Side chains at the interface of an antibody Fv and NusG

The starting design is an antibody Fv that sits against the bacterial transcription termination/antitermination protein NusG, from Pseudomonadota, mostly through its light chain. All the structures and binding effects described here are computed, and none has been measured.

Target sequence: MNENVQDNVPDEVPASDAGAPAQDAAPLSVPVSNKRWYVVHVYSGMEKSVMRALTERIERAGMSEQFGQILVPTEEVVEVKNGSKSVTERRFFPGYVLVEMEMTDETWHLVKNTSKVTGFIGGKSNKPTPIPAREIDKIMQQVQEGVEKPRPKVLYEVGEQVRIKEGPFTDFNGNVEEVNYEKSKVRVTVTIFGRATPVELEFGQVEKV

Starting design: VH: EVQLVESGGGLIQPGGSLRLSCAASGLTVSSNDMHWVRQAPGKGLEWVSVLQSGGSTAYADSVKGRFTISRNNSKNTLYLQMNSLRAEDTAIYYCARLTFKGFDSWGQGTLVTVSS VL: DIQMTQSPSSVSASVGDRVTITCRASQGIFLHLAWYQQKPGKAPQLLIYAAFASGSGVPPRFSGSGSGTDFTLTITSLQPEDFASYYCQQDLDPNPITFGGGTKVEIK

The predicted pose of the binder on its target:
Amino acid sequence: MNENVQDNVPDEVPASDAGAPAQDAAPLSVPVSNKRWYVVHVYSGMEKSVMRALTERIERAGMSEQFGQILVPTEEVVEVKNGSKSVTERRFFPGYVLVEMEMTDETWHLVKNTSKVTGFIGGKSNKPTPIPAREIDKIMQQVQEGVEKPRPKVLYEVGEQVRIKEGPFTDFNGNVEEVNYEKSKVRVTVTIFGRATPVELEFGQVEKV
Amino acid sequence: EVQLVESGGGLIQPGGSLRLSCAASGLTVSSNDMHWVRQAPGKGLEWVSVLQSGGSTAYADSVKGRFTISRNNSKNTLYLQMNSLRAEDTAIYYCARLTFKGFDSWGQGTLVTVSS
Amino acid sequence: DIQMTQSPSSVSASVGDRVTITCRASQGIFLHLAWYQQKPGKAPQLLIYAAFASGSGVPPRFSGSGSGTDFTLTITSLQPEDFASYYCQQDLDPNPITFGGGTKVEIK
């Protein structure tokens, strides 16, 4: 007699595991990741310590298959000094750890009971809200772009000469007329055919001469 | 159920002083990060001050040196001592608790009017 | 200081409309953003925290999205009780905590 039991029938679990739903593993008809990304709130300053503690607890509990990556959201800050780039620091976004995991009562309890963890973000205590799928790619890209495309800290002054590196005015020199640090924009006057033409550019589109 | 009830607002002349109180129930003031947030008539929200559970304080630049946040743990009450009041301090003052879930508890506010 | 720029400053809408409010931070704040609703004569109430997480008792028609610098609050089917002012707030830098300028949602 083959096992033609419907997938997603949760009633086969013995009641001795009270207080948390325990489910038979559903047969997979299509390859589907059971893991989602969750945001875990931790005490500020404890993010790396929690990441290490989670890794150790997952291994000791034999749950490595139910977890994926554990990430502390960071951003590299690049300083540009005399035309040379250097990576000066990695800055943490305090209070959050990202955890790729299958959500079960056991995995939930493992994470929640880890020292310096205050809880999951979103939902009720036993049904946290995963990061929305459309946001996860953006969040991961922002973390990776901070590593691969660091944002320089460059101060511009009115009257300073700059060179345009991107856009239709590439390789033109111009003078800074106005700087908007709030929007990361600079207005530069460029001489085109003998006429002074104001052009609004982003900081990444110009460089100091 | 968390309740925060502000009192001590009123009409005061420029240069005067007031002390606002926030009586709390359903939470312990000394175990929470407690804040004052104000709102001038017809305007937006402006953060004023915090007293953290560990006792650390911070103030908005606009009130530094003039306002002092404190608490009385036995009365479970937060205070804001406001000195050298100015017309621009006219606002509804809210007591609020901040957690990682944001400002999840607010009082009803108390009106402070600073006018000649 | 982290400045929060909110738009629009007001919107006129009818019951059943979809309303979208945006909030921009002057620097990356990751997910450290909350949204509040304030009805006339009342204190603010938490709607959304951590950019996407619903506050307690908040109806599902309210949703938050975004990360980094650009954030959106969406009301998918406006109800009579939703005519209010809405504020975003960052708490990445707690000194000072800063709010957006607010968006007033009015009856058309």
């Amino acid at each position: 007699m083959n096992e033609n039991v419907q997938d997603n029938v949760p009633d086969e679990v013995p009641a001795s595991d009270a207080g948390a739903p325990a489910q038979d593993a559903a047969p997979l008809s299509v390859p589907v990741s059971n893991k989602r990304w969750y945001v875990v709130h931790v005490y500020s300053g404890m993010e790396k310590s929690v990441m290490r503690a989670l890794t150790e607890r997952i291994e000791r509990a034999g749950m490595s298959e139910q977890f994926g990556q554990i990430l502390v959201p960071t951003e590299e800050v690049v300083e540009v000094k005399n035309g040379s780039k250097s990576v000066t620091e990695r800055r943490f976004f305090p209070g959050y750890v990202l955890v790729e995991m299958e959500m079960t009562d056991e995995t939930w309890h493992l994470v929640k009971n880890t020292s310096k963890v205050t809880g999951f973000i979103g939902g009720k205590s036993n049904k946290p809200t995963p990061i929305p799928a459309r946001e996860i790619d953006k969040i991961m890209q922002q973390v990776q772009e901070g590593v691969e495309k660091p944002r320089p800290k460059v101060l511009y002054e009115v009257g300073e000469q700059v060179r345009i590196k991107e856009g239709p005015f590439t390789d033109f020199n111009g003078n800074v007329e106005e700087v908007n640090y709030e929007k990361s924009k600079v207005r530069v006057t460029v001489t085109i055919f003998g006429r002074a033409t104001p052009v609004e550019l982003e900081f990444g589109q110009v460089e100091k001469v | 159920e968390v309740q925060l009830v502000e009192s001590g607002g009123g009409l005061i002349q420029p240069g005067g002083s007031l002390r606002l109180s926030c009586a709390a129930s359903g939470l312990t003031v000394s175990s929470n990060d407690m804040h004052w947030v104000r709102q001038a008539p017809g305007k937006g929200l402006e953060w004023v001050s915090v007293l953290q559970s560990g006792g650390s304080t911070a103030y908005a630049d606009s009130v530094k040196g003039r306002f002092t946040i404190s608490r009385n743990n036995s009365k479970n009450t937060l205070y804001l001592q406001m000195n050298s009041l100015r017309a621009e301090d006219t606002a509804i003052y809210y007591c609020a608790r901040l957690t990682f879930k944001g400002f999840d508890s607010w009082g009803q506010g108390t009106l402070v009017t600073v006018s000649s | 200081d982290i400045q929060m720029t909110q738009s629009p400053s007001s919107v006129s809408a009818s019951v059943g409309d979809r309303v979208t409010i945006t909030c921009r931070a002057s620097q990356g704040i990751f997910l450290h953003l909350a949204w509040y609703q304030q009805k006339p004569g009342k204190a603010p109430q938490l709607l959304i925290y951590a950019a996407f997480a619903s506050g307690s008792g908040v109806p599902p028609r309210f949703s938050g999205s975004g990360s980094g610098t650009d954030f959106t609050l969406t009301i998918t089917s406006l109800q009579p009780e939703d005519f209010a002012s809405y504020y975003c707030q960052q708490d990445l830098d707690p000194n000072p905590i800063t709010f957006g300028g607010g968006t007033k949602v009015e009856i058309k």

Binder residues carry H: for the heavy chain or L: for the light chain, and target residues have no prefix. Numbering runs sequentially along each chain rather than by an antibody scheme.

In CDR-L1, L:F30 lies against P73, F93, Y96, L98 and I139, with L:L31 and L:H32 alongside. In CDR-L2, L:F52 meets V39, T129, I131 and P132, while L:A50 and the framework residue L:Y49 rest on I121. L:L92 in CDR-L3 touches F93 and P94, and the framework residue L:S67 hydrogen-bonds to Q142. The heavy chain contributes H:F100 in CDR-H3, against H41 and I121.

1. What happens to binding if L:F52M is introduced? Predicted binding decreases sharply. The phenylalanine ring lies on the largely nonpolar patch of V39, T129, I131 and P132, whereas the mutant has no reliable placement on the target. Methionine is also hydrophobic, but its flexible chain may be a poor substitute for a flat, rigid ring.

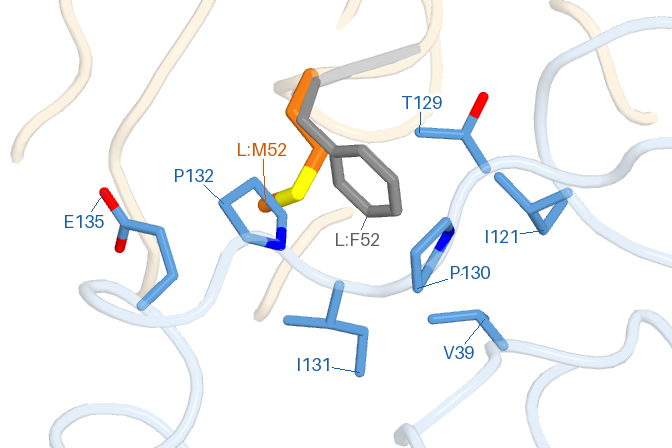
L:F52M overlaid on the starting pose near V39, T129, I131 and P132, with the old side chain gray, the new one orange and target residues blue. Each close-up shows one of several predicted models, with close polar atoms joined by dashes; the discussion ignores those that don't recur across predictions.

2. What's the binding verdict on L:Y49P? Unfavorable: much weaker predicted binding. This framework tyrosine leans on I121 and hydrogen-bonds to the backbone of G122. With proline, no convincing complex emerges. Proline lacks both the aromatic ring and the hydroxyl, and it could also distort the backbone leading into CDR-L2.

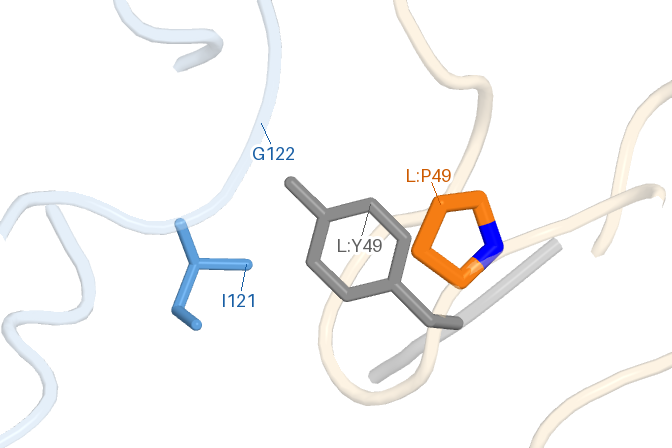
L:Y49P overlaid on the starting pose, beside I121 and G122.

3. Will the target be bound less tightly after L:Y49F? Yes, far less tightly, according to the prediction. Phenylalanine keeps a ring that could cover I121, yet the mutant finds no dependable pose. Only the hydroxyl is removed, which suggests that the hydrogen bond to the G122 backbone is important.

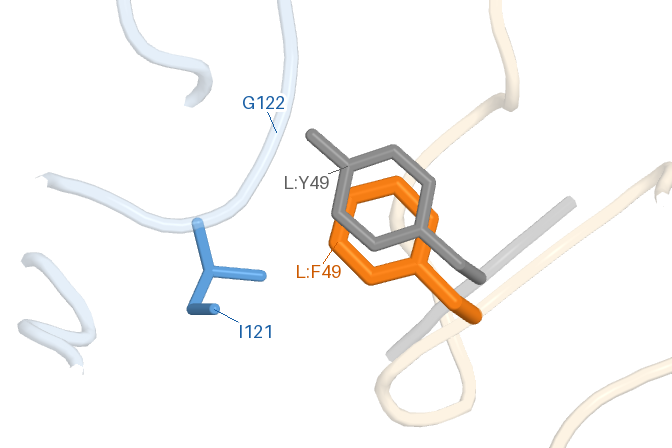
L:Y49F with the target's I121 and G122.

4. Is the H:F100M mutant a stronger binder? No, it is predicted to bind about as well. Methionine in CDR-H3 keeps the contact with H41 and gives up I121, and the pose shifts. An aromatic ring therefore seems dispensable here. With nothing gained, the starting design remains the current lead.

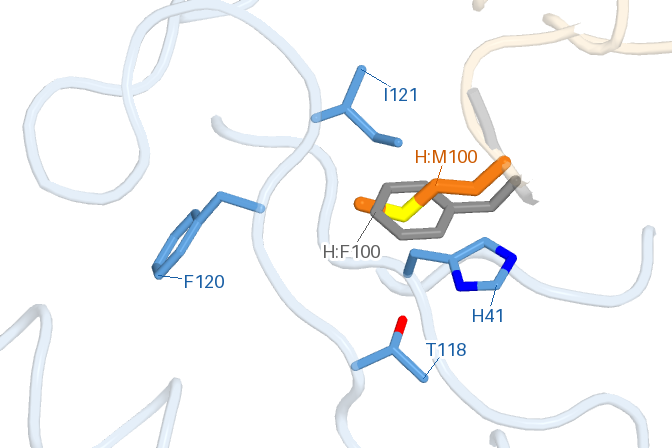
H:F100M among H41, T118, F120 and I121.

5. Put plainly, does L:F52L help or harm binding? It harms predicted binding badly. Where phenylalanine spans V39, T129, I131 and P132, leucine leaves the binder without a credible docking position. As with methionine, hydrophobicity alone appears insufficient, and the patch probably suits a broad aromatic face.

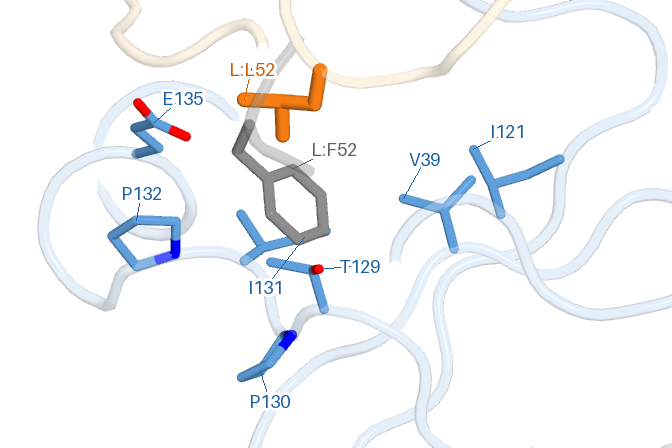
L:F52L facing V39, T129, P130, I131 and P132.

6. Had the binder carried L:L31N, would it hold the target more firmly? No, its modelled hold is much weaker. The CDR-L1 leucine nestles against Y96 and I139, and the asparagine mutant cannot be placed with confidence. A polar amide is likely costly to bury between an aromatic ring and an aliphatic side chain.

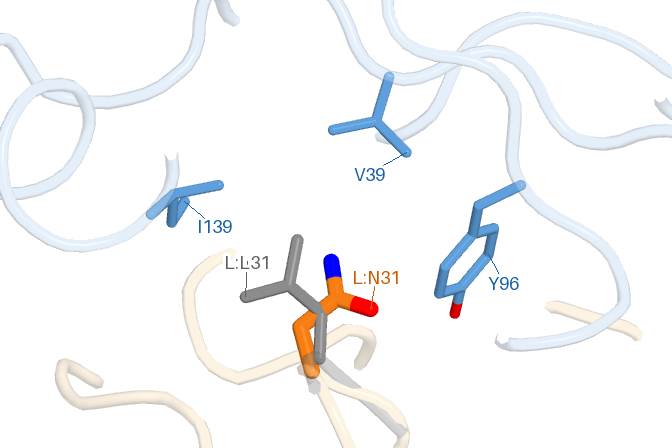
L:L31N overlaid on the starting pose, near V39, Y96 and I139.

7. Suppose L:D93L goes in: what happens to binding? Predicted binding increases. The CDR-L3 aspartate has no lasting contact with the target, while leucine grazes S44 and P94, and elsewhere H:F100 picks up T118. These additions are modest, so removing a charge from the rim of the interface may also contribute. This mutant becomes the current lead.

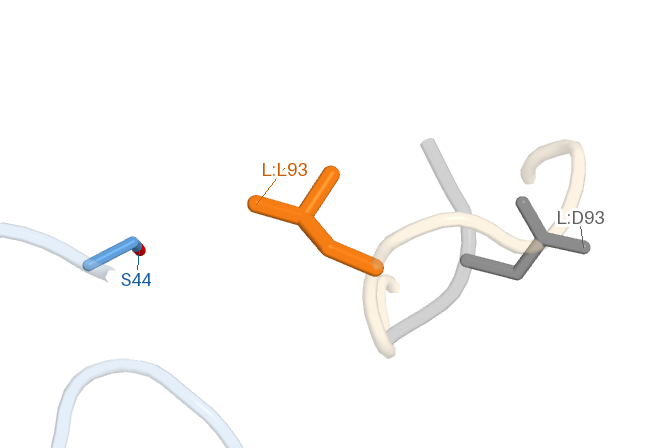
L:D93L next to the target's S44.

8. What's the verdict on L:F30D? Unfavorable, with far weaker binding expected. The CDR-L1 phenylalanine occupies a hydrophobic cluster formed by P73, F93, Y96, L98 and I139, and with aspartate no trustworthy pose is found. The likely cause is that a small, charged group neither fills that space nor tolerates being shut away from water.

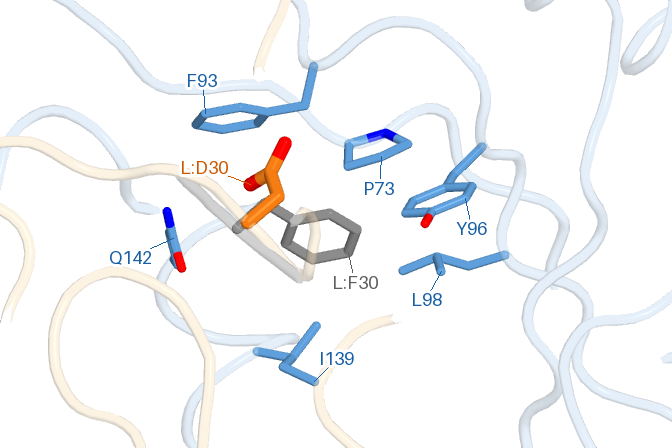
L:F30D overlaid on the lead's pose, among P73, F93, Y96, L98 and I139.

9. Will the target be bound less tightly after H:F100P and L:F52Y together? No, the prediction is for tighter binding. Proline retains H41 but lets go of T118 and I121. Tyrosine retains V39, I131 and P132 but drops the contacts that phenylalanine makes in the lead with I121, T129 and P130, and L:S67 leaves I139. These losses do not explain the gain, and neither change can be credited alone, though tyrosine does preserve an aromatic ring. Both changes join L:D93L in the current lead.

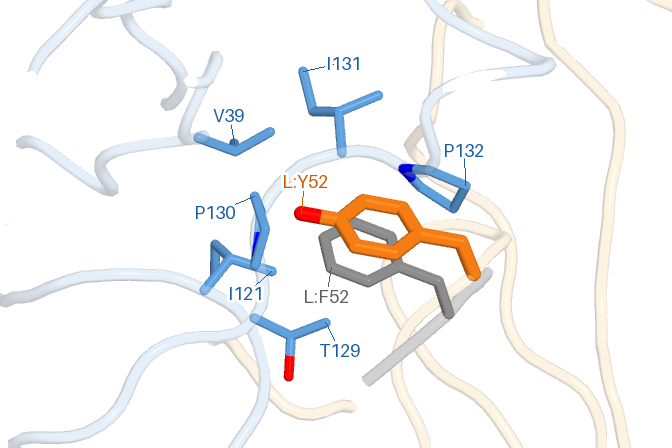
L:F52Y with V39, I121, T129, P130, I131 and P132.

10. Is the L:G28R mutant a stronger binder? No, it is computed to be a much weaker one. This CDR-L1 glycine only brushes E75, R91 and F93, and the arginine mutant has no well-defined pose. Although arginine could in principle pair with E75, it may be too bulky, be repelled by R91, or disturb a loop shape that depends on glycine.

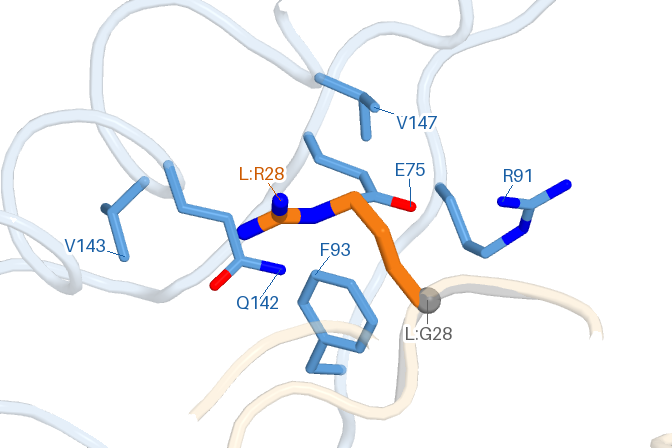
L:G28R overlaid on the lead's pose, near E75, R91 and F93.

11. Does combining L:I29L with L:L93Y help or harm? It harms binding in the model. L:L29 skims F93 just as isoleucine does, while L:Y93 loses leucine's light touch on S44 and P94 and finds no steady partner. The pose shifts, and L:Y52 gains T129. Tyrosine may fit the CDR-L3 site poorly, but either change could be responsible, and neither is kept.

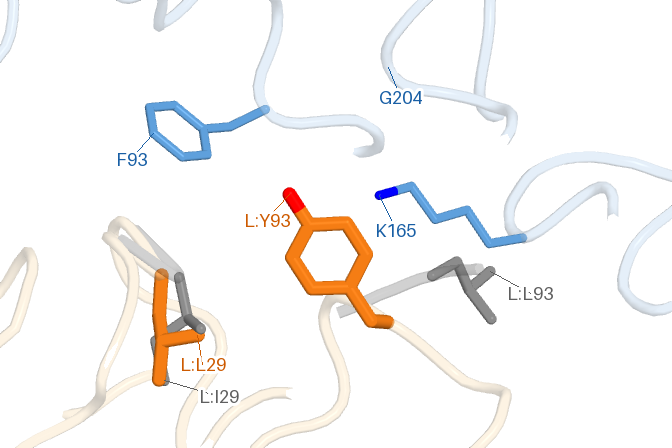
L:I29L and L:L93Y with F93, K165 and G204, the earlier binder overlaid on the mutant's pose.

12. Had the lead carried L:Y52G and L:L93K, would it grip more firmly? No, the predicted grip is far looser. Glycine removes the ring that covers V39, I131 and P132, lysine puts a charge where leucine grazes S44 and P94, and no reliable complex results. The earlier replacements of L:F52 make the missing ring a plausible cause, though lysine may share the blame.

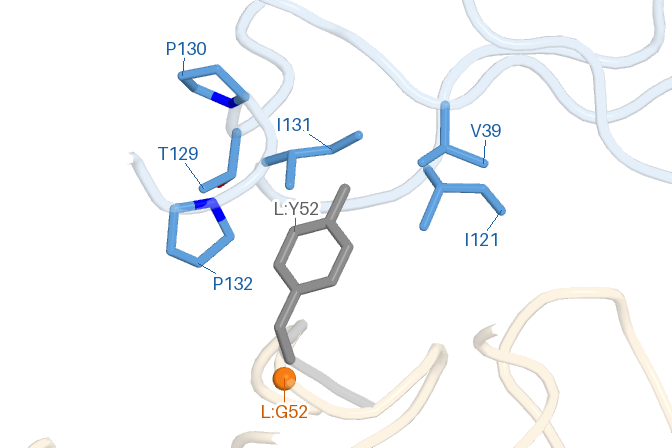
L:Y52G overlaid on the lead's pose, facing V39, I131 and P132.

13. What happens to binding on introducing L:L92V? It is predicted to increase. Valine keeps leucine's contact with F93, and its neighbor L:L93 settles onto P94. Meanwhile L:H32 comes to rest against F93 and moves its hydrogen bond from the backbone of P94 to that of F93. The shorter side chain may let CDR-L3 and CDR-L1 fit more closely around this target loop. The change is added to the current lead.

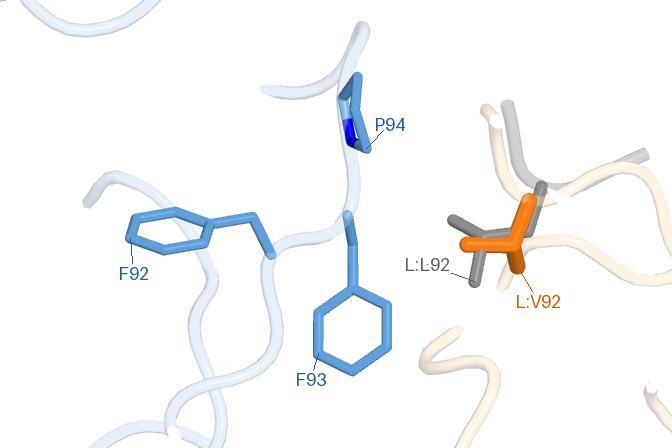
L:L92V beside F92, F93 and P94.

14. What's the binding verdict on H:P100L with L:H32V? Unfavorable: computed binding is much weaker. Leucine keeps H41 and adds I121, but valine holds only Y96, losing histidine's packing and backbone hydrogen bond with F93. The pose shifts, and L:Q27 parts from R91, L:F30 from V143, and L:L93 from P94. Valine's side chain cannot hydrogen-bond, which points toward the loss of histidine, although that change is not tested alone.

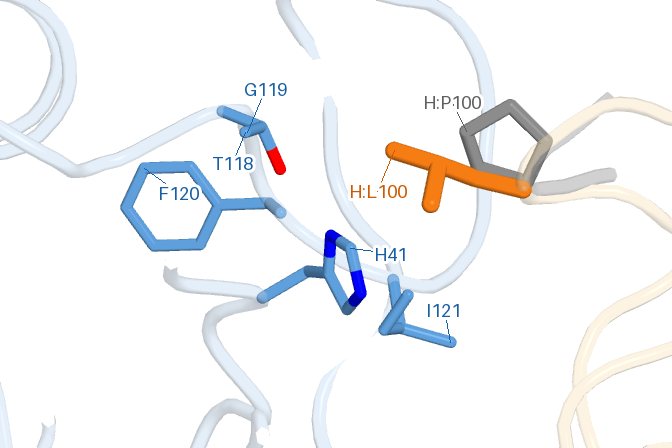
H:P100L near H41, T118 and I121, the earlier binder overlaid on the mutant's pose.

15. Will the target be held less tightly after H:P100R and L:F30P? Yes, far less tightly, by prediction. In the lead, H:P100 touches H41 and L:F30 contacts P73, F93, Y96, L98, I139 and V143, whereas the mutant cannot be confidently docked. Losing that ring probably hurts, as L:F30D suggests, but a long, charged arginine near H41 could hurt too.

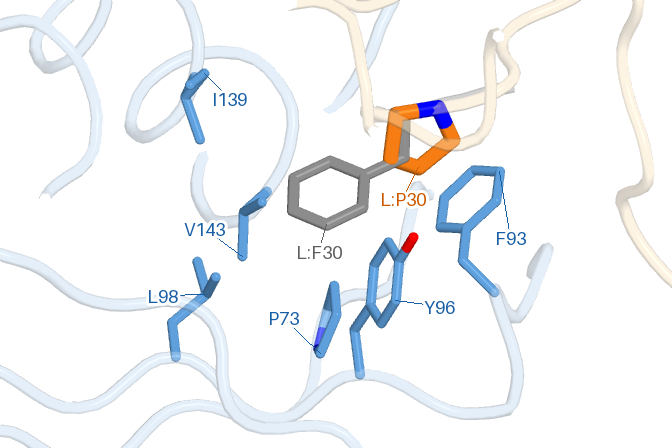
L:F30P overlaid on the lead's pose, among P73, F93, Y96, L98, I139 and V143.

16. Is the H:P100N mutant a stronger binder? No, it is predicted to be weaker. Asparagine still meets H41, but L:H32 loses its packing on F93 and returns its hydrogen bond to the P94 backbone, and L:L93 no longer rests on P94. A nonpolar residue at this CDR-H3 position may help seat the light chain indirectly. The lead keeps its proline.

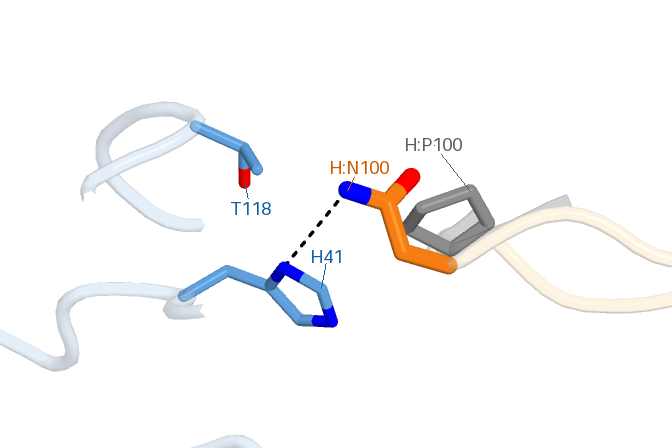
H:P100N with H41 and T118, the earlier binder overlaid on the mutant's pose.

The best design overall is mutant 13, which carries H:F100P, L:F52Y, L:L92V and L:D93L. It is predicted to bind far better than the starting design, and its interface is modelled with confidence.

Final design: VH: EVQLVESGGGLIQPGGSLRLSCAASGLTVSSNDMHWVRQAPGKGLEWVSVLQSGGSTAYADSVKGRFTISRNNSKNTLYLQMNSLRAEDTAIYYCARLTPKGFDSWGQGTLVTVSS VL: DIQMTQSPSSVSASVGDRVTITCRASQGIFLHLAWYQQKPGKAPQLLIYAAYASGSGVPPRFSGSGSGTDFTLTITSLQPEDFASYYCQQDVLPNPITFGGGTKVEIK

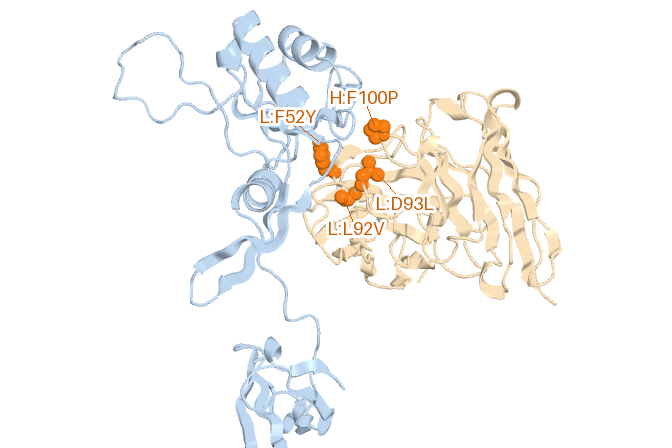
The whole final complex, with NusG pale blue, the binder pale orange and the side chains that differ from the start as orange spheres.

What does NusG want from a binder? The predictions favor an interface carried by light-chain aromatics. L:F30 fills the hydrophobic cluster around F93, Y96 and I139, supported by a nonpolar L:L31. L:Y49 supplies a ring for I121 and a hydroxyl for the G122 backbone. L:Y52 covers V39 and the stretch from T129 to P132, and in the final model it also hydrogen-bonds to the T129 backbone.

Around F93 and P94, the predictions favor a compact L:V92 and a nonpolar L:L93, probably together with a hydrogen-bonding L:H32. The framework adds hydrogen bonds from L:G66 to E135 and from L:S67 and L:G68 to Q142, though no mutant tests them. The heavy-chain contact with H41 appears to need no aromatic ring, and proline fares better there than asparagine.

The models argue against replacing the ring at L:52 with an aliphatic chain, removing the hydroxyl of L:Y49, putting polar or charged groups at L:30 or L:31, and exchanging L:G28 for a large, charged residue.